Researcher: The target is the ribosome-binding ATPase YchF from Salmonella enterica, possibly just one domain of it: MRTFFTAGSDEDRAWTFHAGYKAPQAAGVIHTDFEKGFIKAEVYNCEDLFLYKTEQKVKEAGKLRMEGKEYVVQDGDIMHFRFNV

The starting binder is a 124-residue nanobody: DVQLVESGGGLVQPGGSLRLSCAYSGSSIRLAIADWYRQAPGKERELVAGIRIRLDTGADSTNYADSVKGRFTISRDSAKNTVYLQMNSLKPEDTAVYYCNADLFRGPTLYNYWGQGTQVTVSS

Modelled complex:
Amino acid sequence: MRTFFTAGSDEDRAWTFHAGYKAPQAAGVIHTDFEKGFIKAEVYNCEDLFLYKTEQKVKEAGKLRMEGKEYVVQDGDIMHFRFNV
Amino acid sequence: DVQLVESGGGLVQPGGSLRLSCAYSGSSIRLAIADWYRQAPGKERELVAGIRIRLDTGADSTNYADSVKGRFTISRDSAKNTVYLQMNSLKPEDTAVYYCNADLFRGPTLYNYWGQGTQVTVSS
């Protein structure tokens, strides 16, 4: 079992997933409807957050990535999902 | 910016009731998921109740920890941007800090937020 995070406030929310999940499957862990509606996600990893200290600095360092439906989620990923809503 | 603010905690006798509120505020936001967690001293934070909103219908789906089923009810009032936890038949083991966690859309993007918590104490 692996962990990804969603973020928005000072503390992140952890979600447990199986290794090999792609980004839409990870969105489905949050809400069963979200897998179908997935468009893309902004992704960075806890390792880069530890190194650069803030999401803004991670982005400035070029480590915040836009990932699509084929992205295999990694342990420690922090994800901002975008949906067709 | 987005804020979650819990309220309604306090001291109550065993068998009593409390209603917790989680008010969410921000520009162009829409609730997708709200969860209540609690953390007792020396314990890990645990999920108590959750509400999920169907994207297509707006209908609510709810879930509860076994320890609170039949006693606690999660609900919401979208006009007031507030999620509630009605806690009935309170027991000393319900004593904890209660936290609201919400997934909110800001436009097409989903973000997650924690509130700061509200203390509930159930004691004789």

Where do they meet?

Modeller: All structures and outcomes here are computed predictions, not experimental findings. Numbering is sequential along each chain, without an antibody scheme.

The binder's CDR3 loop pairs backbone to backbone with target Ala7 to Ser9, Phe81 and Phe83. CDR1 and CDR2 face the target's stretch from Ile30 to Phe34. Binder Asp35, Tyr37 and Asn101 gather around target Arg13, and framework Arg45 forms a salt bridge with target Glu11.

Researcher: What does the swap I33V in CDR1 do?

Modeller: It comes out far ahead in the prediction and becomes the best design so far. Binder Ile33 rests against target Ile30 and His31. Valine keeps only His31, while binder Arg52 gains a hydrogen bond to the target's Ile30 backbone. The smaller side chain may let the surfaces settle closer.

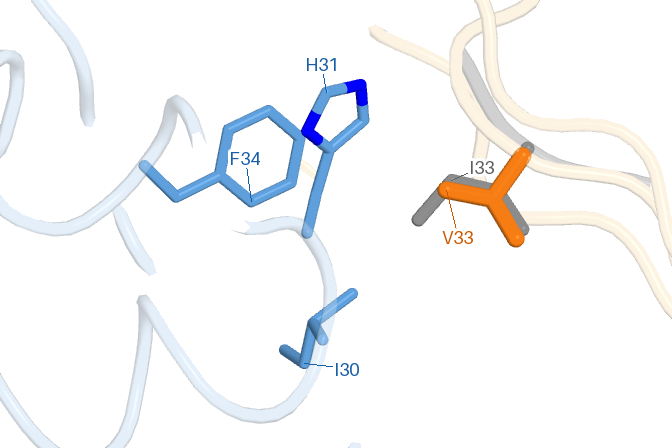
I33V, with the old side chain gray, the new one orange, and target Ile30, His31 and Phe34 blue. Here and below, any dashes link polar atoms that lie close in one sampled model; the text counts only contacts that most of the models share.

Researcher: And R52K, in CDR2?

Modeller: That is expected to reduce affinity greatly. Lysine keeps arginine's contacts with target Ile30 and His31, and no longer puts a positive charge near target Arg13, so the contacts don't explain the loss.

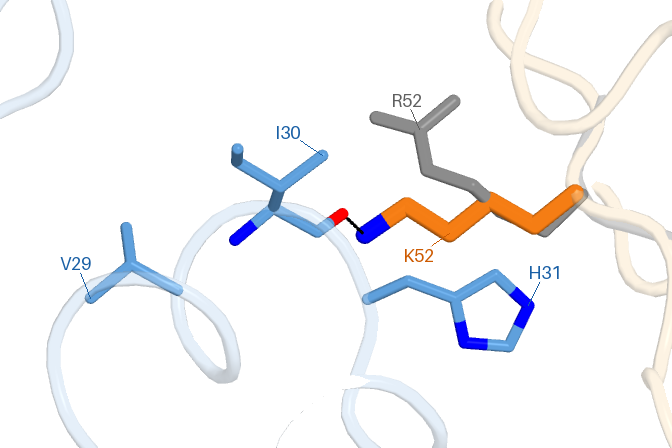
R52K beside target Val29, Ile30 and His31.

Researcher: How does P108R in CDR3 fare?

Modeller: The prediction is about level, so proline stays. Arginine adds contact with target Val85, but both residues make the same backbone hydrogen bond to target Phe83, which may matter more.

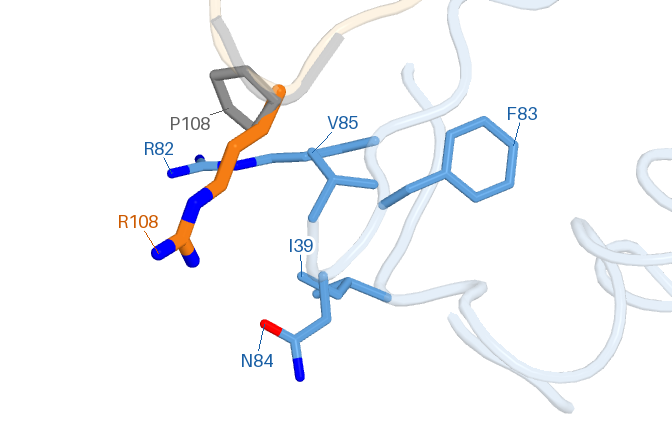
P108R with target Ile39 and Arg82 through Val85.

Researcher: What about D103K in the same loop?

Modeller: It falls far behind in the prediction. Binder Asp103 only grazes target Thr6, Trp15 and Ile30, and the lysine variant cannot be placed reliably on the target. A long, positive side chain may be unwelcome near target Arg13.

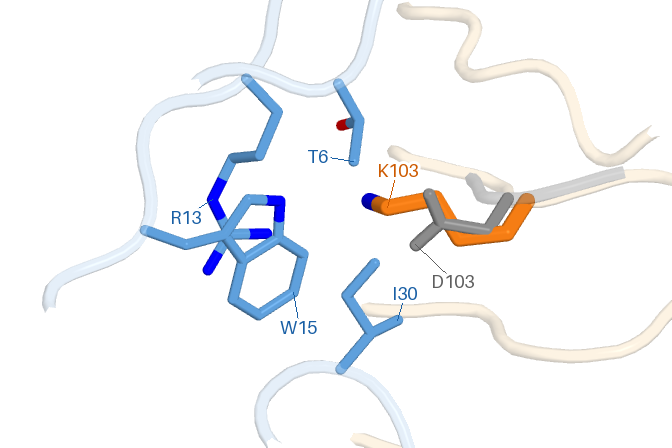
D103K near target Thr6, Arg13, Trp15 and Ile30.

Researcher: And Y111L, further along CDR3?

Modeller: This swap is expected to hurt. Binder Tyr111 lies against target Gly8 and His80, which leucine hardly reaches. Binder Arg54 and Thr109 also lose their packing against target Asp33 and His80, respectively. A broad ring probably covers this surface better than a shorter, branched chain.

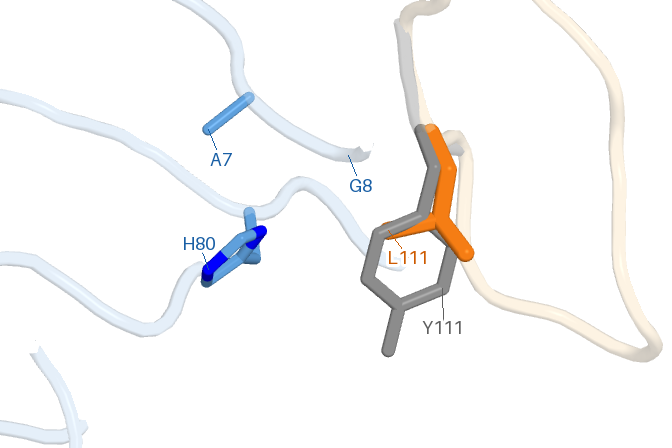
Y111L beside target Ala7, Gly8 and His80.

Researcher: What happens with R30E in CDR1?

Modeller: It comes out behind in the prediction. Binder Arg30 brushes target Val85, whereas glutamate makes no lasting contact. Val85 ends the modelled chain, so its terminal carboxylate might repel glutamate, but so faint a contact is thin evidence.

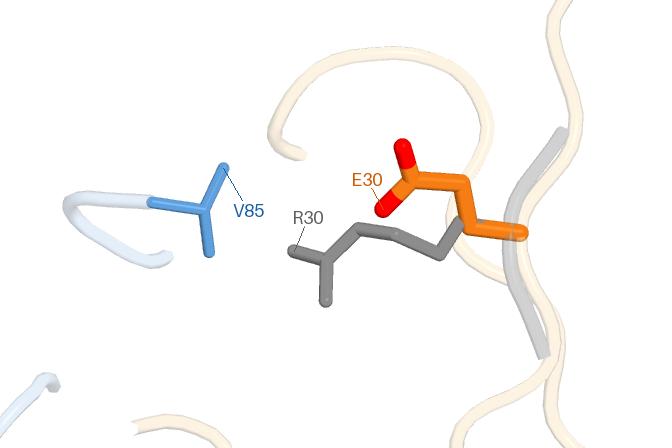
R30E with target Val85.

Researcher: Suppose R54K in CDR2 comes together with P108R?

Modeller: The pair is expected to enhance affinity, and both join I33V in the best design so far. Binder Lys54 keeps the salt bridge to target Asp33, without arginine's packing there. Binder Arg108 retains the backbone bond to target Phe83 and adds a hydrogen bond to Asn84, while binder Leu55 reaches target Val85. P108R alone changes little, so the gain could come from Lys54 or from the combination.

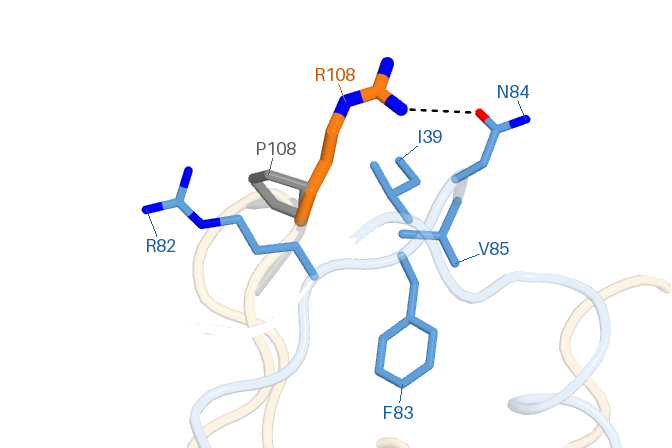
P108R, one of the two swaps, with target Ile39 and Arg82 through Val85.

Researcher: How does R52K do on that background?

Modeller: It is expected to hurt, so Arg52 stays. Again, both residues hydrogen-bond to the target's Ile30 backbone and lean on its His31. Arginine's flat guanidinium group may suit the histidine ring, though the contacts don't settle this.

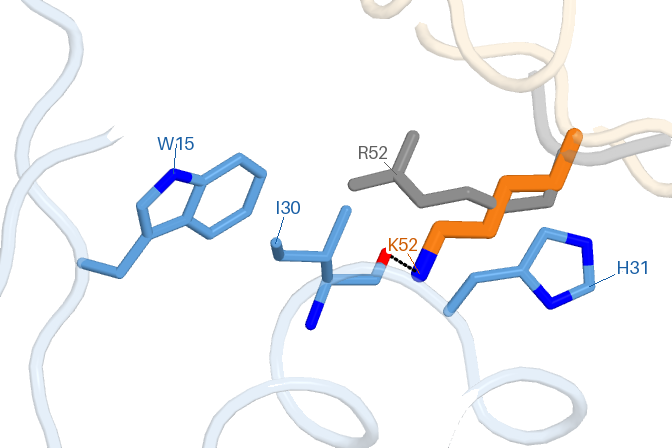
R52K near target Trp15, Ile30 and His31.

Researcher: What about Y113Q, at the end of CDR3?

Modeller: The prediction puts it far behind. Binder Tyr113 covers target Gly8 and Ser9, and glutamine trades that for a hydrogen bond to Ser9. Target Gly8 also loses its contact with binder Tyr111 and its backbone bond to binder Asn112. Further away, binder Ala32 gains target Phe34 and binder Leu55 loses target Val85. The ring plausibly steadies its neighbours against the target loop.

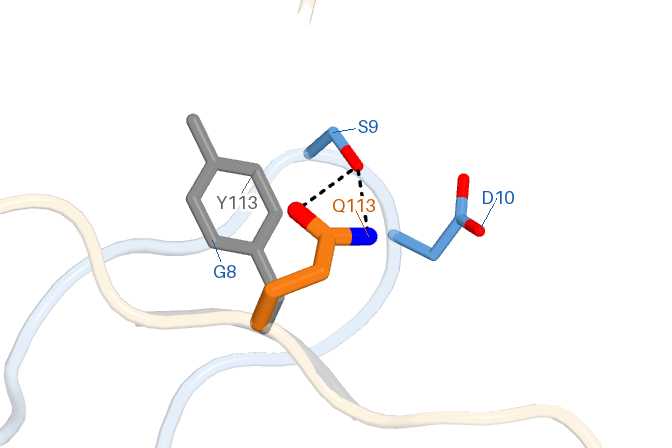
Y113Q beside target Gly8, Ser9 and Asp10.

Researcher: And N101D, at the start of CDR3?

Modeller: A large reduction in affinity is expected. Binder Asn101 hydrogen-bonds to target Arg13, and with aspartate no dependable arrangement of the complex emerges. Binder Asp35 already pairs with that arginine, so a second carboxylate may crowd negative charge into one spot.

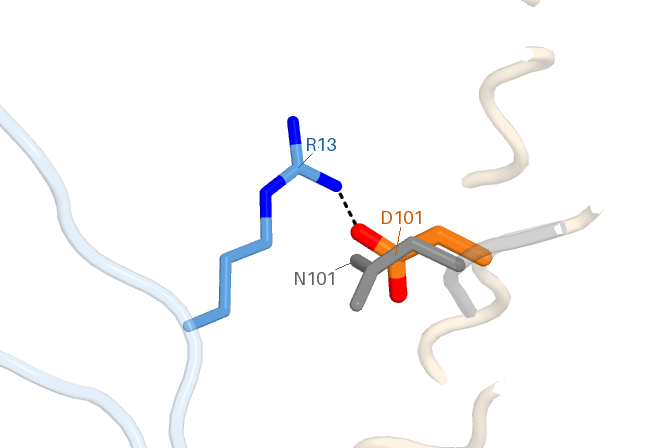
N101D with target Arg13.

Researcher: How about F105Y, also in CDR3?

Modeller: That variant comes out behind in the prediction. Binder Phe105 nestles among target Phe34, Phe83 and Val85. Tyrosine loses Phe83, and binder Leu55 leaves target Val85, although binder Thr109 gains a hydrogen bond to target Arg82. The added hydroxyl probably fits poorly in this hydrophobic patch.

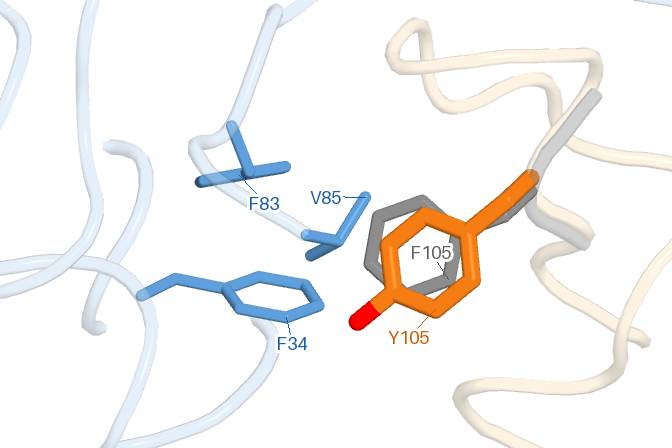
F105Y among target Phe34, Phe83 and Val85.

Researcher: Back in CDR1, what does V33M do?

Modeller: It is expected to reduce affinity. Methionine reaches target Trp15 and Ile30 but gives up valine's contact with His31. Taken with isoleucine, this suggests that the position suits a compact side chain.

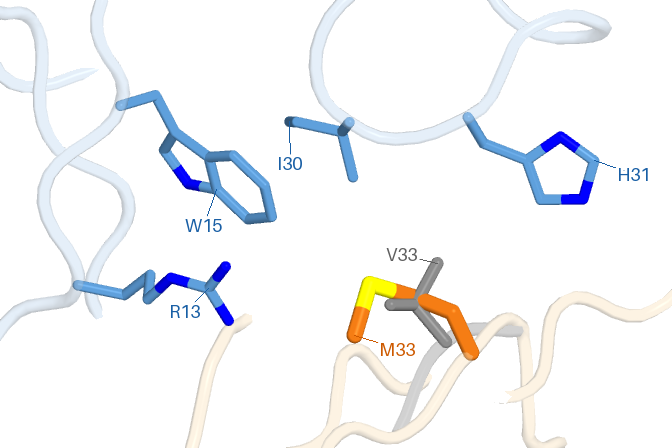
V33M near target Arg13, Trp15, Ile30 and His31.

Researcher: And next door, A32F?

Modeller: It lands far behind in the prediction. Binder Ala32 lightly touches target His31 and Phe34, and the phenylalanine variant has no trustworthy placement. There may simply be too little room for a ring.

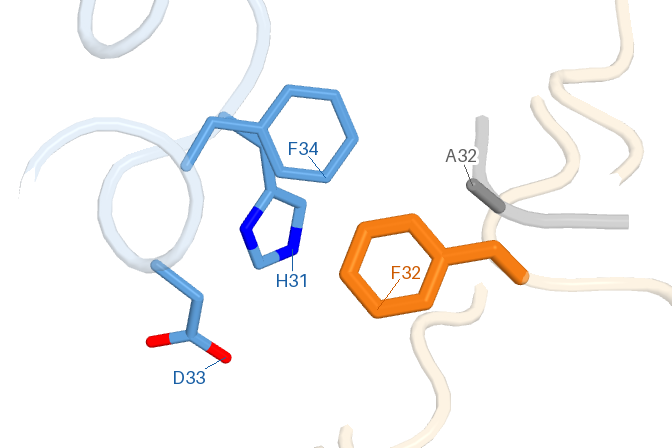
A32F beside target His31, Asp33 and Phe34.

Researcher: What does D103Q in CDR3 give?

Modeller: It is expected to help, and is carried into the best design so far. Where aspartate merely skims the surface, glutamine hydrogen-bonds to target Thr6 and rests against Trp15. Binder Asn112 gains a bond to the target's Glu11 backbone and binder Trp114 meets target Arg13, though binder Leu55 loses target Val85. A neutral amide seems to suit this partly hydrophobic spot better than charged aspartate or lysine.

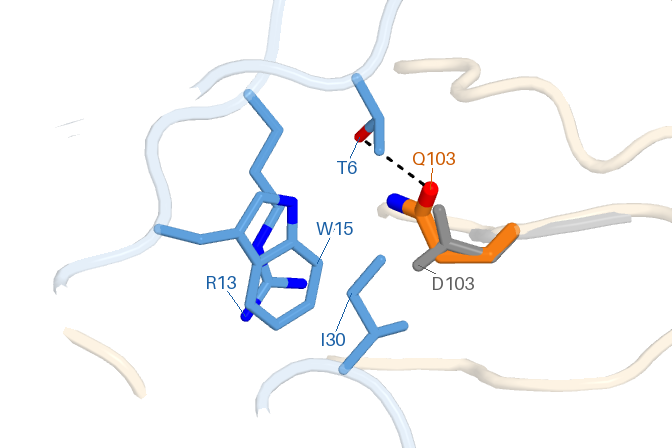
D103Q with target Thr6, Arg13, Trp15 and Ile30.

Researcher: What about A32L and V33F together in CDR1?

Modeller: They are expected to hurt badly. Binder Leu32 presses on target His31 and Phe34, which alanine only skims, while binder Phe33 trades target His31 for Trp15 and Ile30. Binder Thr109 gains a hydrogen bond to target Arg82, but binder Arg52 loses its bond to target Ile30, and binder Asn101 and Arg108 lose packing. Extra bulk may wedge the surfaces apart, though neither swap can be blamed alone.

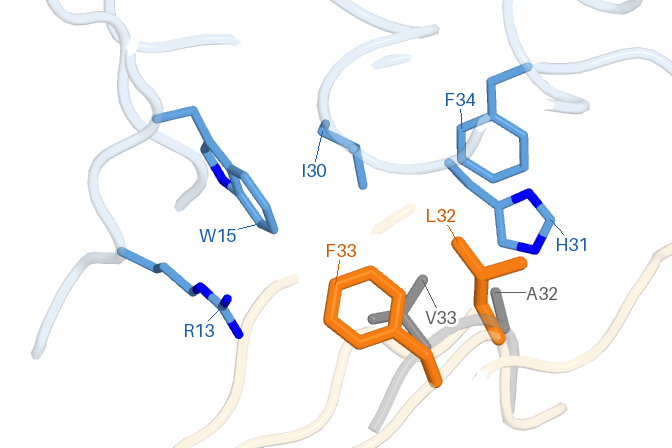
A32L and V33F with target Arg13, Trp15, Ile30, His31 and Phe34.

Researcher: And T109V in CDR3?

Modeller: Predicted affinity hardly moves, and threonine stays. Valine keeps the contact with target His80 and adds Arg82, while binder Leu55 regains target Val85. The two side chains are similar in shape, and the hydroxyl appears dispensable.

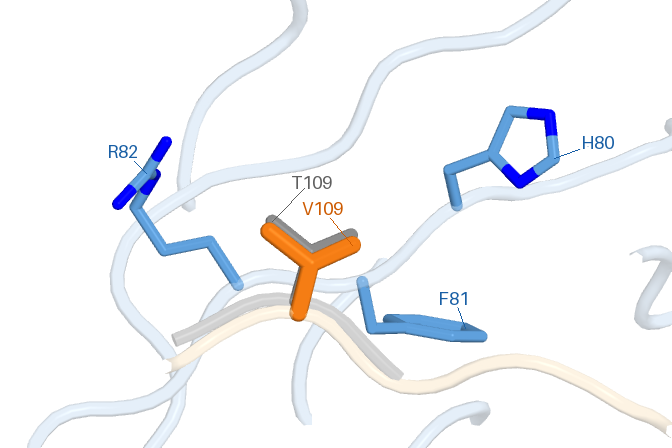
T109V beside target His80, Phe81 and Arg82.

Researcher: How does R30F in CDR1 compare?

Modeller: It comes out far behind in the prediction. Phenylalanine makes fuller contact with target Val85 than arginine does, so the contacts offer no explanation. Both glutamate and phenylalanine remove a positive charge here, which may be the common cost.

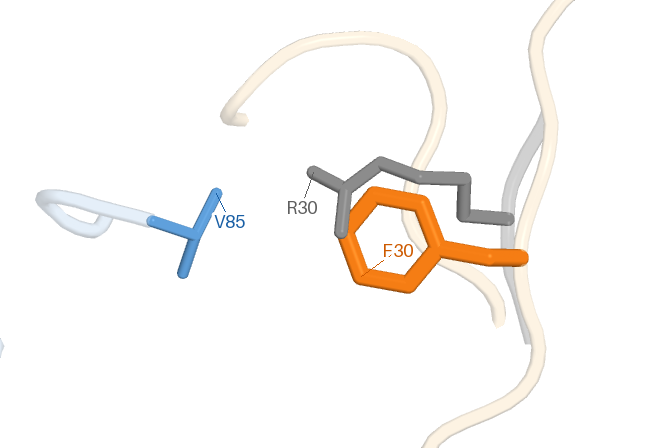
R30F with target Val85.

Researcher: What happens with N112G and Y113E together in CDR3?

Modeller: They are expected to reduce affinity sharply. Binder Asn112 sits against target Thr6, Ala7 and Arg13 and bonds to the backbone of Ala7, Gly8, Ser9 and Glu11, whereas glycine scarcely makes contact. Binder Glu113 touches and hydrogen-bonds to target Ser9 but lacks tyrosine's contact with Gly8. Binder Tyr111 also loses target Gly8 and His80, and new contacts at binder Ala32, Lys54 and Arg108 don't compensate. Glycine's flexibility, the missing ring or both may loosen the backbone pairing.

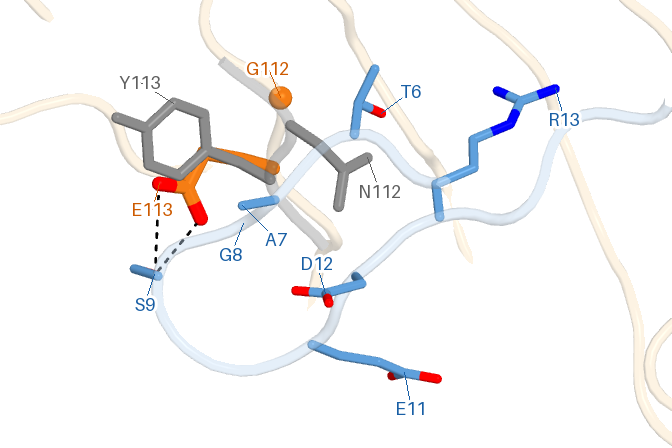
N112G and Y113E with target Thr6 through Ser9 and Glu11 through Arg13.

Researcher: And R108D in that loop?

Modeller: It roughly ties in the prediction, so arginine stays. Aspartate gives up packing against target Arg82 and Val85, removes the like-charge pairing with Arg82, and keeps the backbone bond to Phe83. Proline, arginine and aspartate all make that bond, which probably explains the tolerance.

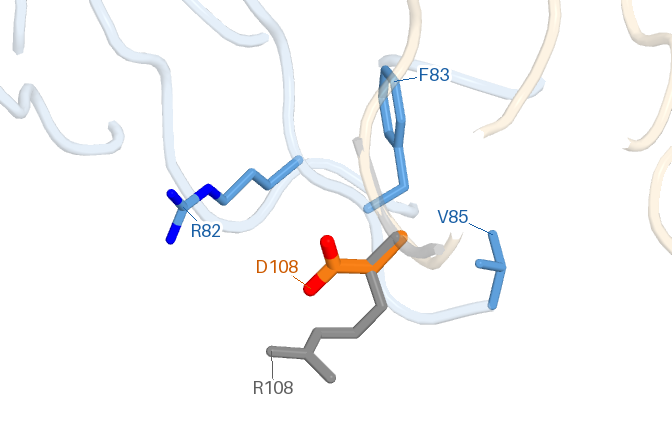
R108D near target Arg82, Phe83 and Val85.

Researcher: Which design is best overall?

Modeller: The one carrying I33V, R54K, D103Q and P108R. It comes out far ahead of the start in the prediction, with a confidently modelled interface. Its sequence is: DVQLVESGGGLVQPGGSLRLSCAYSGSSIRLAVADWYRQAPGKERELVAGIRIKLDTGADSTNYADSVKGRFTISRDSAKNTVYLQMNSLKPEDTAVYYCNAQLFRGRTLYNYWGQGTQVTVSS

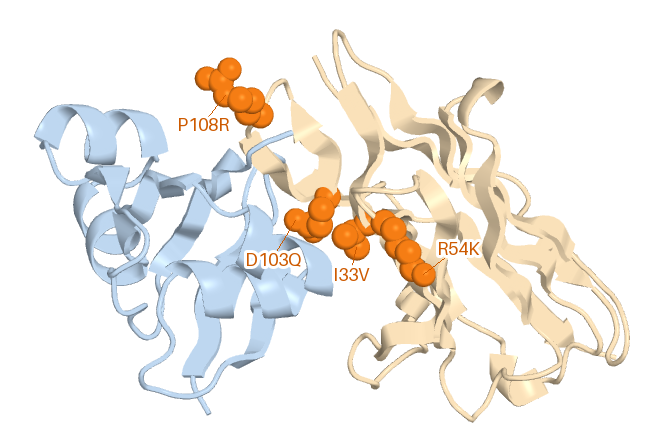
The final complex, with the target pale blue, the binder pale orange, and side chains that differ from the start as orange spheres.

Researcher: So what does this target want from a binder?

Modeller: The predictions favor a CDR3 that pairs with the target's backbone, through binder Asn112 at target Ala7 to Ser9, and binder positions 108 and 110 at target Phe83 and Phe81. Aromatic binder Tyr111 and Tyr113 appear to support that pairing, while binder Phe105 and Leu110 cover the hydrophobic patch at target Phe34 and Phe83.

Around target Arg13, they favor neutral amides at binder positions 101 and 103, alongside the unchanged Asp35 and Tyr37. Near target His31, they favor small binder residues, Ala32 and Val33, with arginine at 52. Arginine is also preferred at binder position 30, while 108 and 109 tolerate the alternatives tried.

The changes to avoid in the binder are bulk at 32 and 33, charge at 101 or 103, a hydroxyl on Phe105, and loss of the rings at 111 and 113. An added contact is not necessarily expected to help, especially when neighbouring residues lose theirs.